# Reshaping an antibody against ribosomal protein uL23

Our target was large ribosomal subunit protein uL23 from Nitrososphaeria: MSKEIDDNIHSIILRPYITEKTFNLIEKENKLTFIVADSASKKDVSEAIKTMYEGNVKEVNIFRTIQGKKAIIRFVKDDEARQLATRLGLV

We began with this antibody Fv: VH: EVQLEESGPELVRPGTSVKISCKASGYTFSYYALGWVKQRPGHGFEWIGDILPFFDAITNNEKFRGKAILTADTSSSTAYMQLSSLTSEDSAVYFCARDSLSYGAYAYWGQGTSVTVSS VL: DIVLTQAAFSNPVTLGASASISCRSSKSVVSRRGVTYLYWYLQKPGQSPQLLIYQLSNRASGAPDRFSGSGSGTDFTLRISRVEAEDVGVYYCAQTLQLPYTFGGGTKLEIK

Predicted complex (target, then binder):
């Protein structure tokens, strides 16, 4: 039923990215960081997260590093970044 | 409507393995963590672990590391838990449960699978 | 691990009276952002657990409005006003602040 939608989101959101700095963003700023596809726009990332996690995305910041394109996602709903991190096994 | 249908009761011998299934419907399977919880009389509930299929992310209670192996098959919307090296301590009812980020906890539960390990 | 402690039995209540069930946690279940990850489940005889109260005091979908949760620090209470026969079962508190998720031992509601 949702395989085509699921495959599309997999092409945008690749994996969570955790460092000491991005862990602090989870706790202090309600932000979770992902490695995203090089072709992904802010709109693509925002729509993917809304579809995956039923979350309202407040802000997406995209930047490129040597490890690839990264997206920092700020959630509207309080504590949502932390809850997602727990499900991902990051905390 | 979210529904979780677990496999039927198991009567097994000590030292063997058993694999319990949980078939999900009414939601996009890969987007939500699906957890497993053990219930024994007199011991309450013990959280075993969960799996978030989208990322193949598995979290386990360390108490069950080596005992329970969690897998998922997105094509059939089915999660599995394999219990190995069964002893009488493993006789219990095992529930699968789907996460809800809105609640921050498991909100939808299967009917439970009874596993009886008899010597 | 966060240990949740409940008495095994409530004081028996008559139908229509109020009941209170207590849960005490060994550590805070409040996140840095102020969300309390304390939950109440009811397991009726022969059934799966049913979520009644989420994040301290919010009623889950389908939970009757006679159920209310409260508490602070490490002491929590589920209150049931106007107890009905269908409320019979075992009430568990649970926490999902940190792994492993843990449950209280359960409190059996008894009706006179």
């Amino acid at each position: 039923m949702s395989k085509e939608i699921d495959d599309n989101i997999h092409s945008i959101i690749l994996r969570p990215y955790i460092t000491e700095k991005t862990f602090n963003l989870i706790e202090k700023e309600n932000k979770l960081t992902f490695i995203v596809a090089d072709s992904a726009s802010k709109k693509d990332v925002s729509e993917a997260i809304k579809t995956m996690y039923e979350g309202n995305v407040k802000e997406v910041n995209i930047f490129r590093t040597i490890q690839g394109k990264k997206a920092i996602i700020r959630f509207v709903k309080d504590d949502e970044a932390r809850q997602l991190a727990t499900r991902l096994g990051l905390v | 409507e979210v529904q979780l249908e677990e496999s039927g009761p198991e009567l097994v011998r000590p030292g063997t393995s058993v694999k319990i299934s949980c078939k999900a419907s009414g939601y996009t399977f890969s987007y939500y963590a699906l957890g497993w919880v053990k219930q024994r009389p007199g011991h309450g509930f013990e959280w075993i672990g969960d799996i978030l299929p989208f990322f193949d992310a598995i979290t386990n209670n360390e108490k069950f590391r080596g005992k329970a192996i969690l897998t998922a098959d997105t094509s059939s919307s089915t999660a599995y838990m394999q219990l190995s090296s069964l002893t009488s301590e493993d006789s219990a009812v095992y529930f699968c449960a789907r996460d809800s980020l809105s609640y921050g906890a498991y909100a939808y539960w299967g009917q439970g699978t009874s596993v009886t390990v008899s010597s | 691990d966060i240990v949740l402690t409940q008495a095994a039995f409530s004081n028996p209540v008559t139908l229509g009276a109020s009941a209170s069930i207590s849960c005490r946690s060994s550590k805070s279940v409040v996140s840095r952002r102020g969300v309390t990850y304390l939950y109440w489940y009811l397991q009726k005889p022969g059934q799966s657990p049913q979520l009644l109260i989420y994040q301290l005091s919010n009623r889950a979908s389908g939970a009757p409005d006679r159920f209310s949760g409260s508490g602070s620090g490490t002491d929590f209470t589920l209150r049931i006003s106007r107890v009905e026969a269908e409320d019979v079962g075992v009430y568990y508190c649970a926490q999902t602040l940190q792994l492993p998720y843990t449950f209280g031992g359960g409190t059996k509601l008894e009706i006179k």

Let's look at the site, numbering each chain sequentially. The heavy chain covered a hydrophobic patch around the target's Ile9, Ile13, Met52 and Leu88. The light chain met an acidic target loop at Asp78 and Asp79, and both chains reached the helix carrying Arg82 and Arg87. Every structure was a model, and every binding effect was predicted from those models rather than measured.

## 1. Heavy T28N + light L97W

We first evaluated heavy T28N + light L97W, and the result was a looser predicted binder than the start, our working design. Heavy Asn28 gained a hydrogen bond to the target's Asp6, and light Trp97 packed against its Arg82. But light Arg33 and Val35 lost their packing on Asp79, and Arg33 its bond to the Lys28 backbone. Those losses may have outweighed the gains.

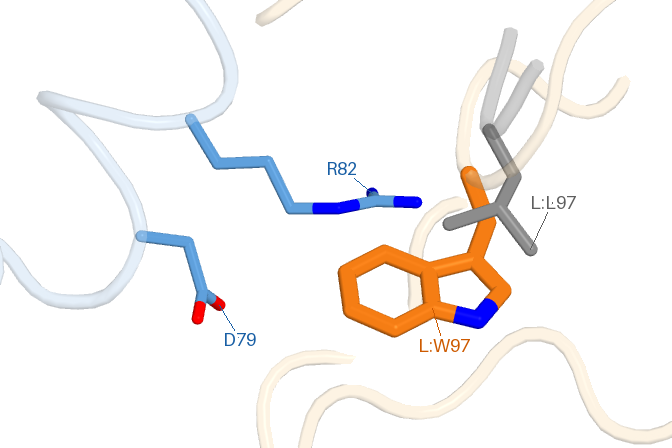
Light L97W near Asp79 and Arg82, with the old side chain gray, the new one orange and target residues blue. The close-ups each come from a single predicted structure, whose polar contacts are dashed; a bond that most other predictions lack is treated as absent in the text.

## 2. Heavy L52V

Heavy L52V yielded a binder predicted to grip far less firmly than the working design. In CDR-H2, leucine had touched the target's Arg87 and Leu88; the shorter valine reached only Leu88. Heavy Ala33 picked up Arg87, but heavy Ala57 lost Leu88 and Leu101 lost Arg87, suggesting looser packing in this setting.

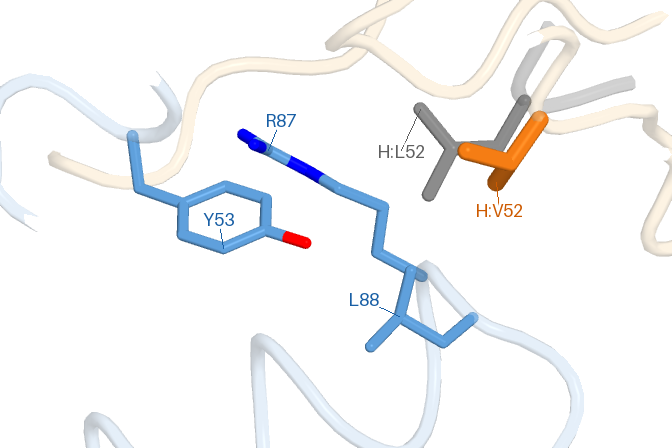
Heavy L52V beside the target's Tyr53, Arg87 and Leu88.

## 3. Heavy F54R + L101N

Versus the working design, heavy F54R + L101N was probably much the weaker binder. No reliable pose emerged. Heavy Phe54 had rested on the target's Ile9, His10 and Met52, and heavy Leu101 on Tyr53, Gln83, Leu84 and Arg87. Polar replacements plausibly suited these greasy contacts poorly, though we couldn't separate their effects.

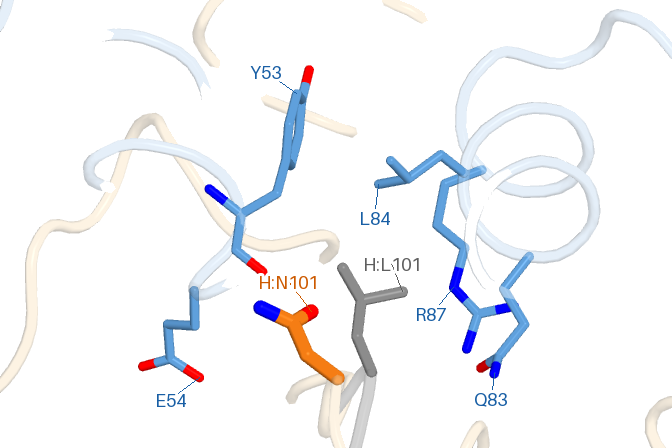
Heavy L101N, laid onto the earlier pose, with the target's Tyr53, Leu84 and Arg87.

## 4. Light S31K

For light S31K, we expected binding far weaker than the working design's. The CDR-L1 serine had hydrogen-bonded to the target's Asp79, and with lysine the model found no convincing placement. Despite its complementary charge, lysine may have been too long for this spot.

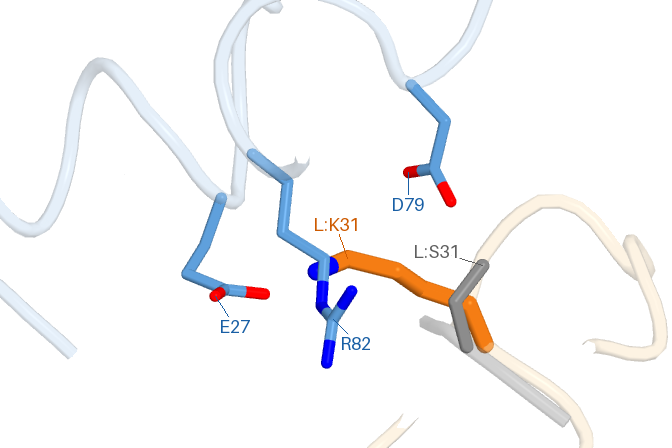
Light S31K, laid onto the earlier pose, near the target's Glu27, Asp79 and Arg82.

## 5. Heavy S102W

Following heavy S102W, the antibody was predicted to bind more strongly. The CDR-H3 serine had only grazed the target's Lys77. Tryptophan packed against it and added a backbone hydrogen bond, while light Gln55 also bonded to Lys77. The broad ring probably suited lysine's long hydrocarbon stem. This became the working design.

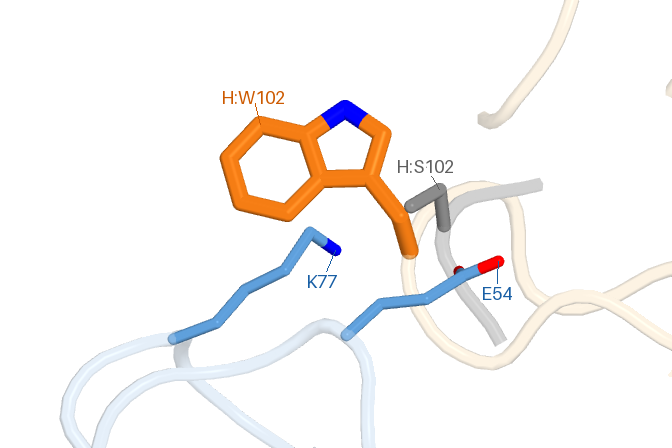
Heavy S102W beside the target's Glu54 and Lys77.

## 6. Heavy A105E

Next we evaluated heavy A105E, and obtained a far looser predicted binder than the working design. Alanine had just brushed the target's Arg87, and the glutamate variant had no dependable pose. Perhaps there was no room for another acid, with heavy Asp99 already pairing with that arginine.

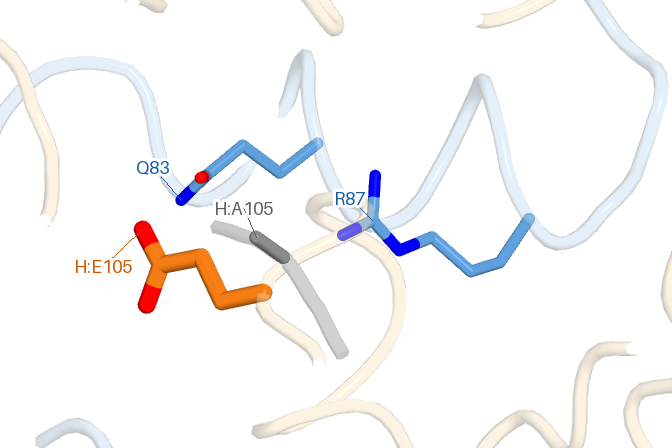
Heavy A105E, laid onto the earlier pose, near the target's Gln83 and Arg87.

## 7. Heavy Y27F + Y103W

Heavy Y27F + Y103W gave a weaker predicted grip than the working design. Heavy position 27 made no lasting target contact either way, and both rings at 103 merely skimmed the target's Gln83. Despite gains elsewhere, heavy Leu101 came away from Gln83, Leu84 and Arg87, so the cost may have been indirect.

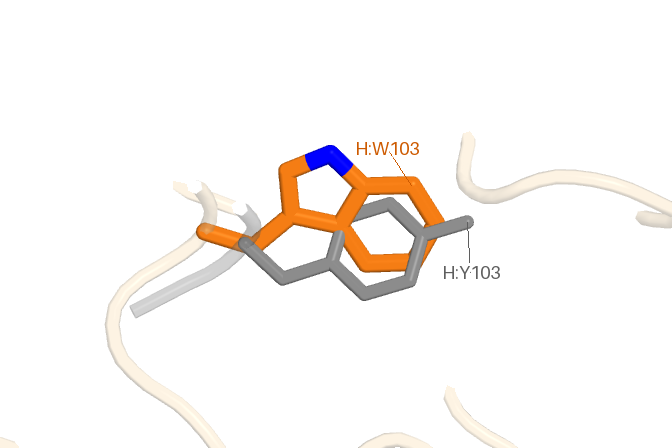
Heavy Y103W, with no target residue close enough to draw.

## 8. Heavy G104L

Against the working design, heavy G104L was probably the weaker binder. Leucine packed on the target's Gln83, Thr86 and Arg87, but glycine's backbone hydrogen bond to Arg87 disappeared. Heavy Trp102 gained contacts while Leu101 again lost most of its own. The added bulk seemed to have rearranged CDR-H3.

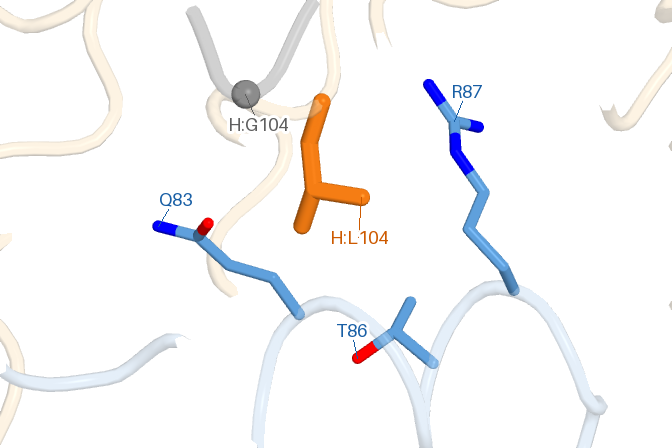
Heavy G104L against the target's Gln83, Thr86 and Arg87.

## 9. Light S31D + L97T

With light S31D + L97T, expected binding fell far below the working design's. Light Ser31 had bonded to the target's Asp79, while light Leu97 had packed on Arg82 and bonded to it through the backbone. The variant had no trustworthy pose. An acid facing Asp79 was one suspect, but either substitution could have been responsible.

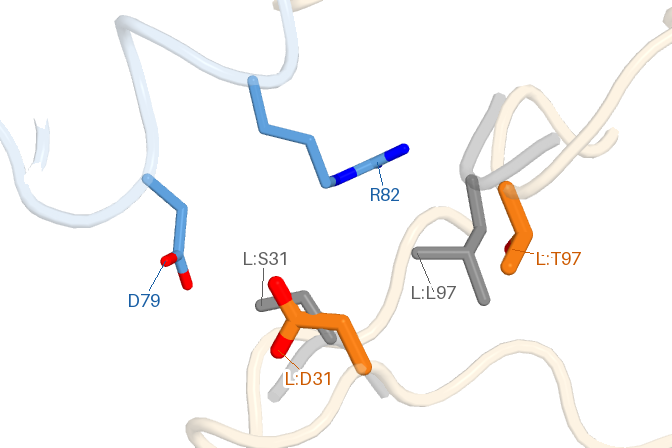
Light S31D + L97T near the target's Asp79 and Arg82.

## 10. Light Y37S

After light Y37S, predicted binding was stronger than the working design's. Tyrosine had bonded to the target's Asp79 and packed on Asp79 and Gln83; serine bonded to Arg82 instead. Light Ser31 now packed on Arg82 in place of Leu97, and light Arg32 formed a salt bridge with the target's Glu27. Removing the ring apparently let CDR-L1 settle differently. We carried this forward.

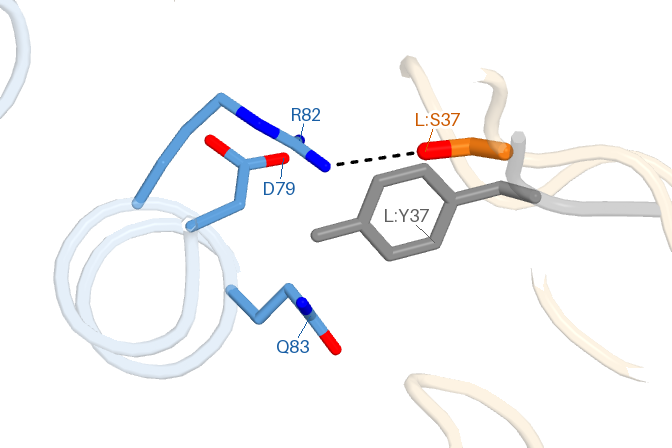
Light Y37S among the target's Asp79, Arg82 and Gln83.

## 11. Heavy L52V + light Y101F

We then evaluated heavy L52V + light Y101F, and the result was a tighter predicted binder than the working design. Heavy Leu52 had by now touched only the target's Leu88, whereas valine reached Arg87 too. Light Phe101 kept tyrosine's contact with Thr86 and traded a hydrogen bond to Arg87 for packing. Valine had fared badly in design 2, so its fit probably depended on its surroundings. Both substitutions entered the working design, and neither could take sole credit.

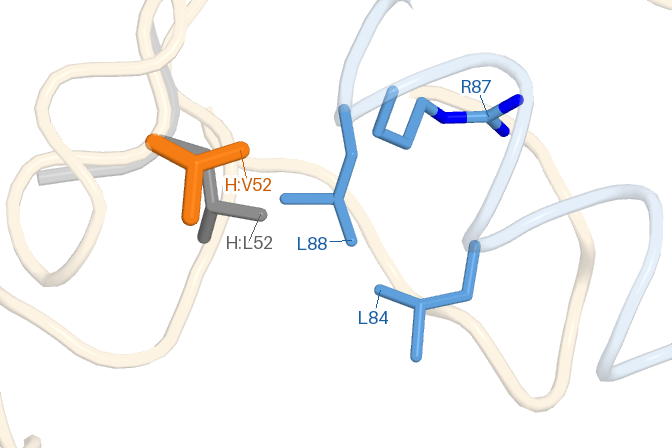
Heavy L52V beside the target's Leu84, Arg87 and Leu88.

## 12. Heavy F55D + G104T

Heavy F55D + G104T produced a binder modelled to grip far less firmly than the working design, with no credible pose. Heavy Phe55 had lain against the target's Ile13, Arg15, Pro16, Phe34, Met52 and Leu88, a mostly nonpolar surface unlikely to welcome aspartate. Threonine may also have disturbed heavy Gly104's backbone bond to Arg87.

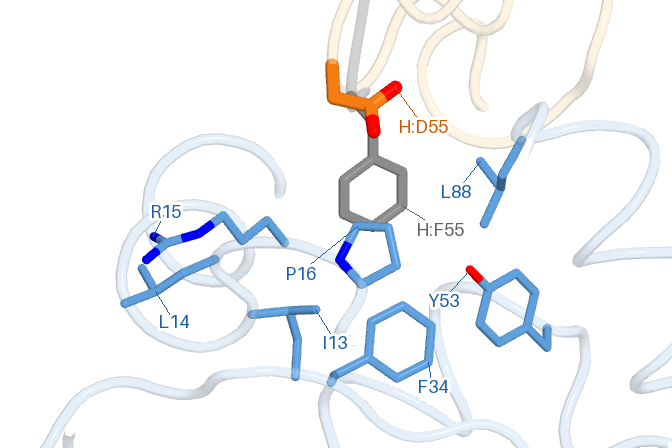
Heavy F55D, laid onto the earlier pose, among target residues including Ile13, Pro16, Phe34 and Leu88.

## 13. Light L97A

Compared with the working design, light L97A was probably a far weaker binder. The model could not place it with confidence. This CDR-L3 leucine had bonded to the target's Arg82 through its backbone, which alanine could also offer, so the contacts left the result unexplained.

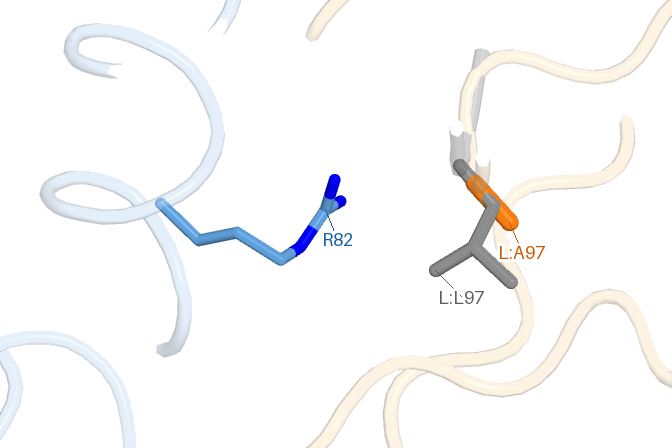
Light L97A, laid onto the earlier pose, near the target's Arg82.

## 14. Light S31N

For light S31N, we expected much weaker binding than the working design's. Asparagine kept serine's hydrogen bond to the target's Asp79 but lost its packing on Arg82. With new contacts appearing elsewhere, that loss hardly explained so large a drop; size may have mattered.

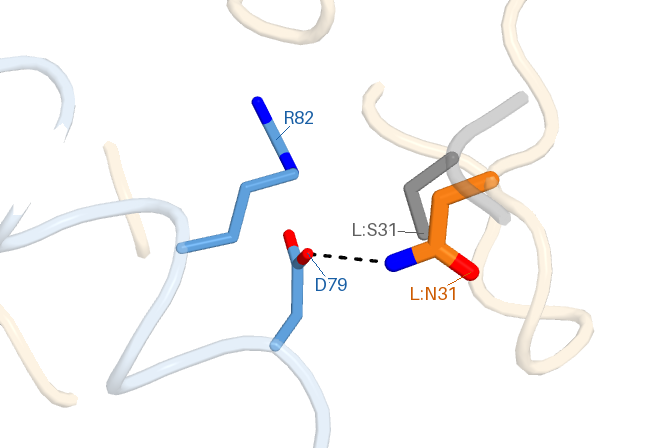
Light S31N beside the target's Asp79 and Arg82.

## 15. Light S31D

Following light S31D, the antibody was predicted to bind far more weakly than the working design. Aspartate kept the packing on the target's Arg82 and added a salt bridge, but gave up serine's bond to Asp79, and light Val35 lost Asp78. Together with lysine and asparagine, this suggested a position suited to a small, neutral side chain.

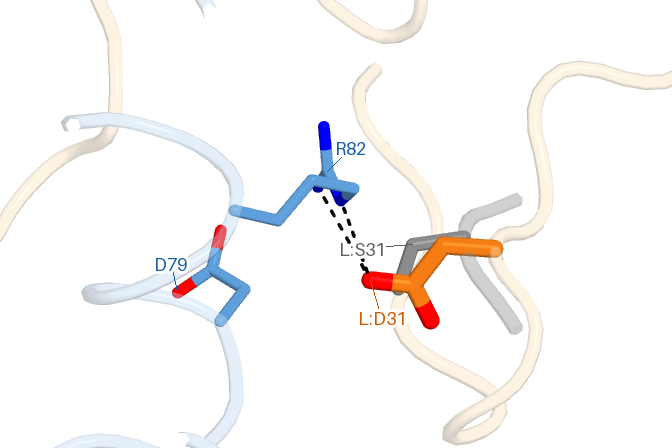
Light S31D beside the target's Asp79 and Arg82.

## What the predictions favored

The best was design 11, carrying heavy L52V + S102W and light Y37S + Y101F. It had a confidently modelled interface and far stronger predicted binding than the start.

Here are its sequences: VH: EVQLEESGPELVRPGTSVKISCKASGYTFSYYALGWVKQRPGHGFEWIGDIVPFFDAITNNEKFRGKAILTADTSSSTAYMQLSSLTSEDSAVYFCARDSLWYGAYAYWGQGTSVTVSS VL: DIVLTQAAFSNPVTLGASASISCRSSKSVVSRRGVTSLYWYLQKPGQSPQLLIYQLSNRASGAPDRFSGSGSGTDFTLRISRVEAEDVGVYYCAQTLQLPFTFGGGTKLEIK

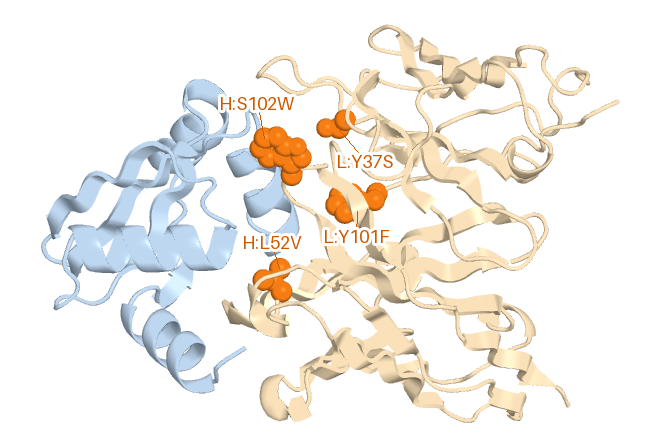
The final complex, with the target pale blue, the binder pale orange and the substituted side chains as orange spheres.

So what did this target want? The predictions favored keeping aromatic rings at heavy 54 and 55 on its hydrophobic patch, leucine at heavy 101 against Tyr53 and Leu84, and a broad ring at heavy 102 on Lys77. Around the target's Arg87, they favored heavy Asp99's salt bridge, Gly104's free backbone and a small Ala105, with heavy Val52 and light Phe101 as a pair. Near its Asp79 and Arg82, they favored serines at light 31 and 37 and leucine at light 97, with light Arg32 and Arg33 reaching the target's Glu27 and Asp78.

They disfavored polar replacements at the hydrophobic contacts, bulk at heavy 104, anything larger than serine tried at light 31, and charges added merely because an opposite charge lay nearby.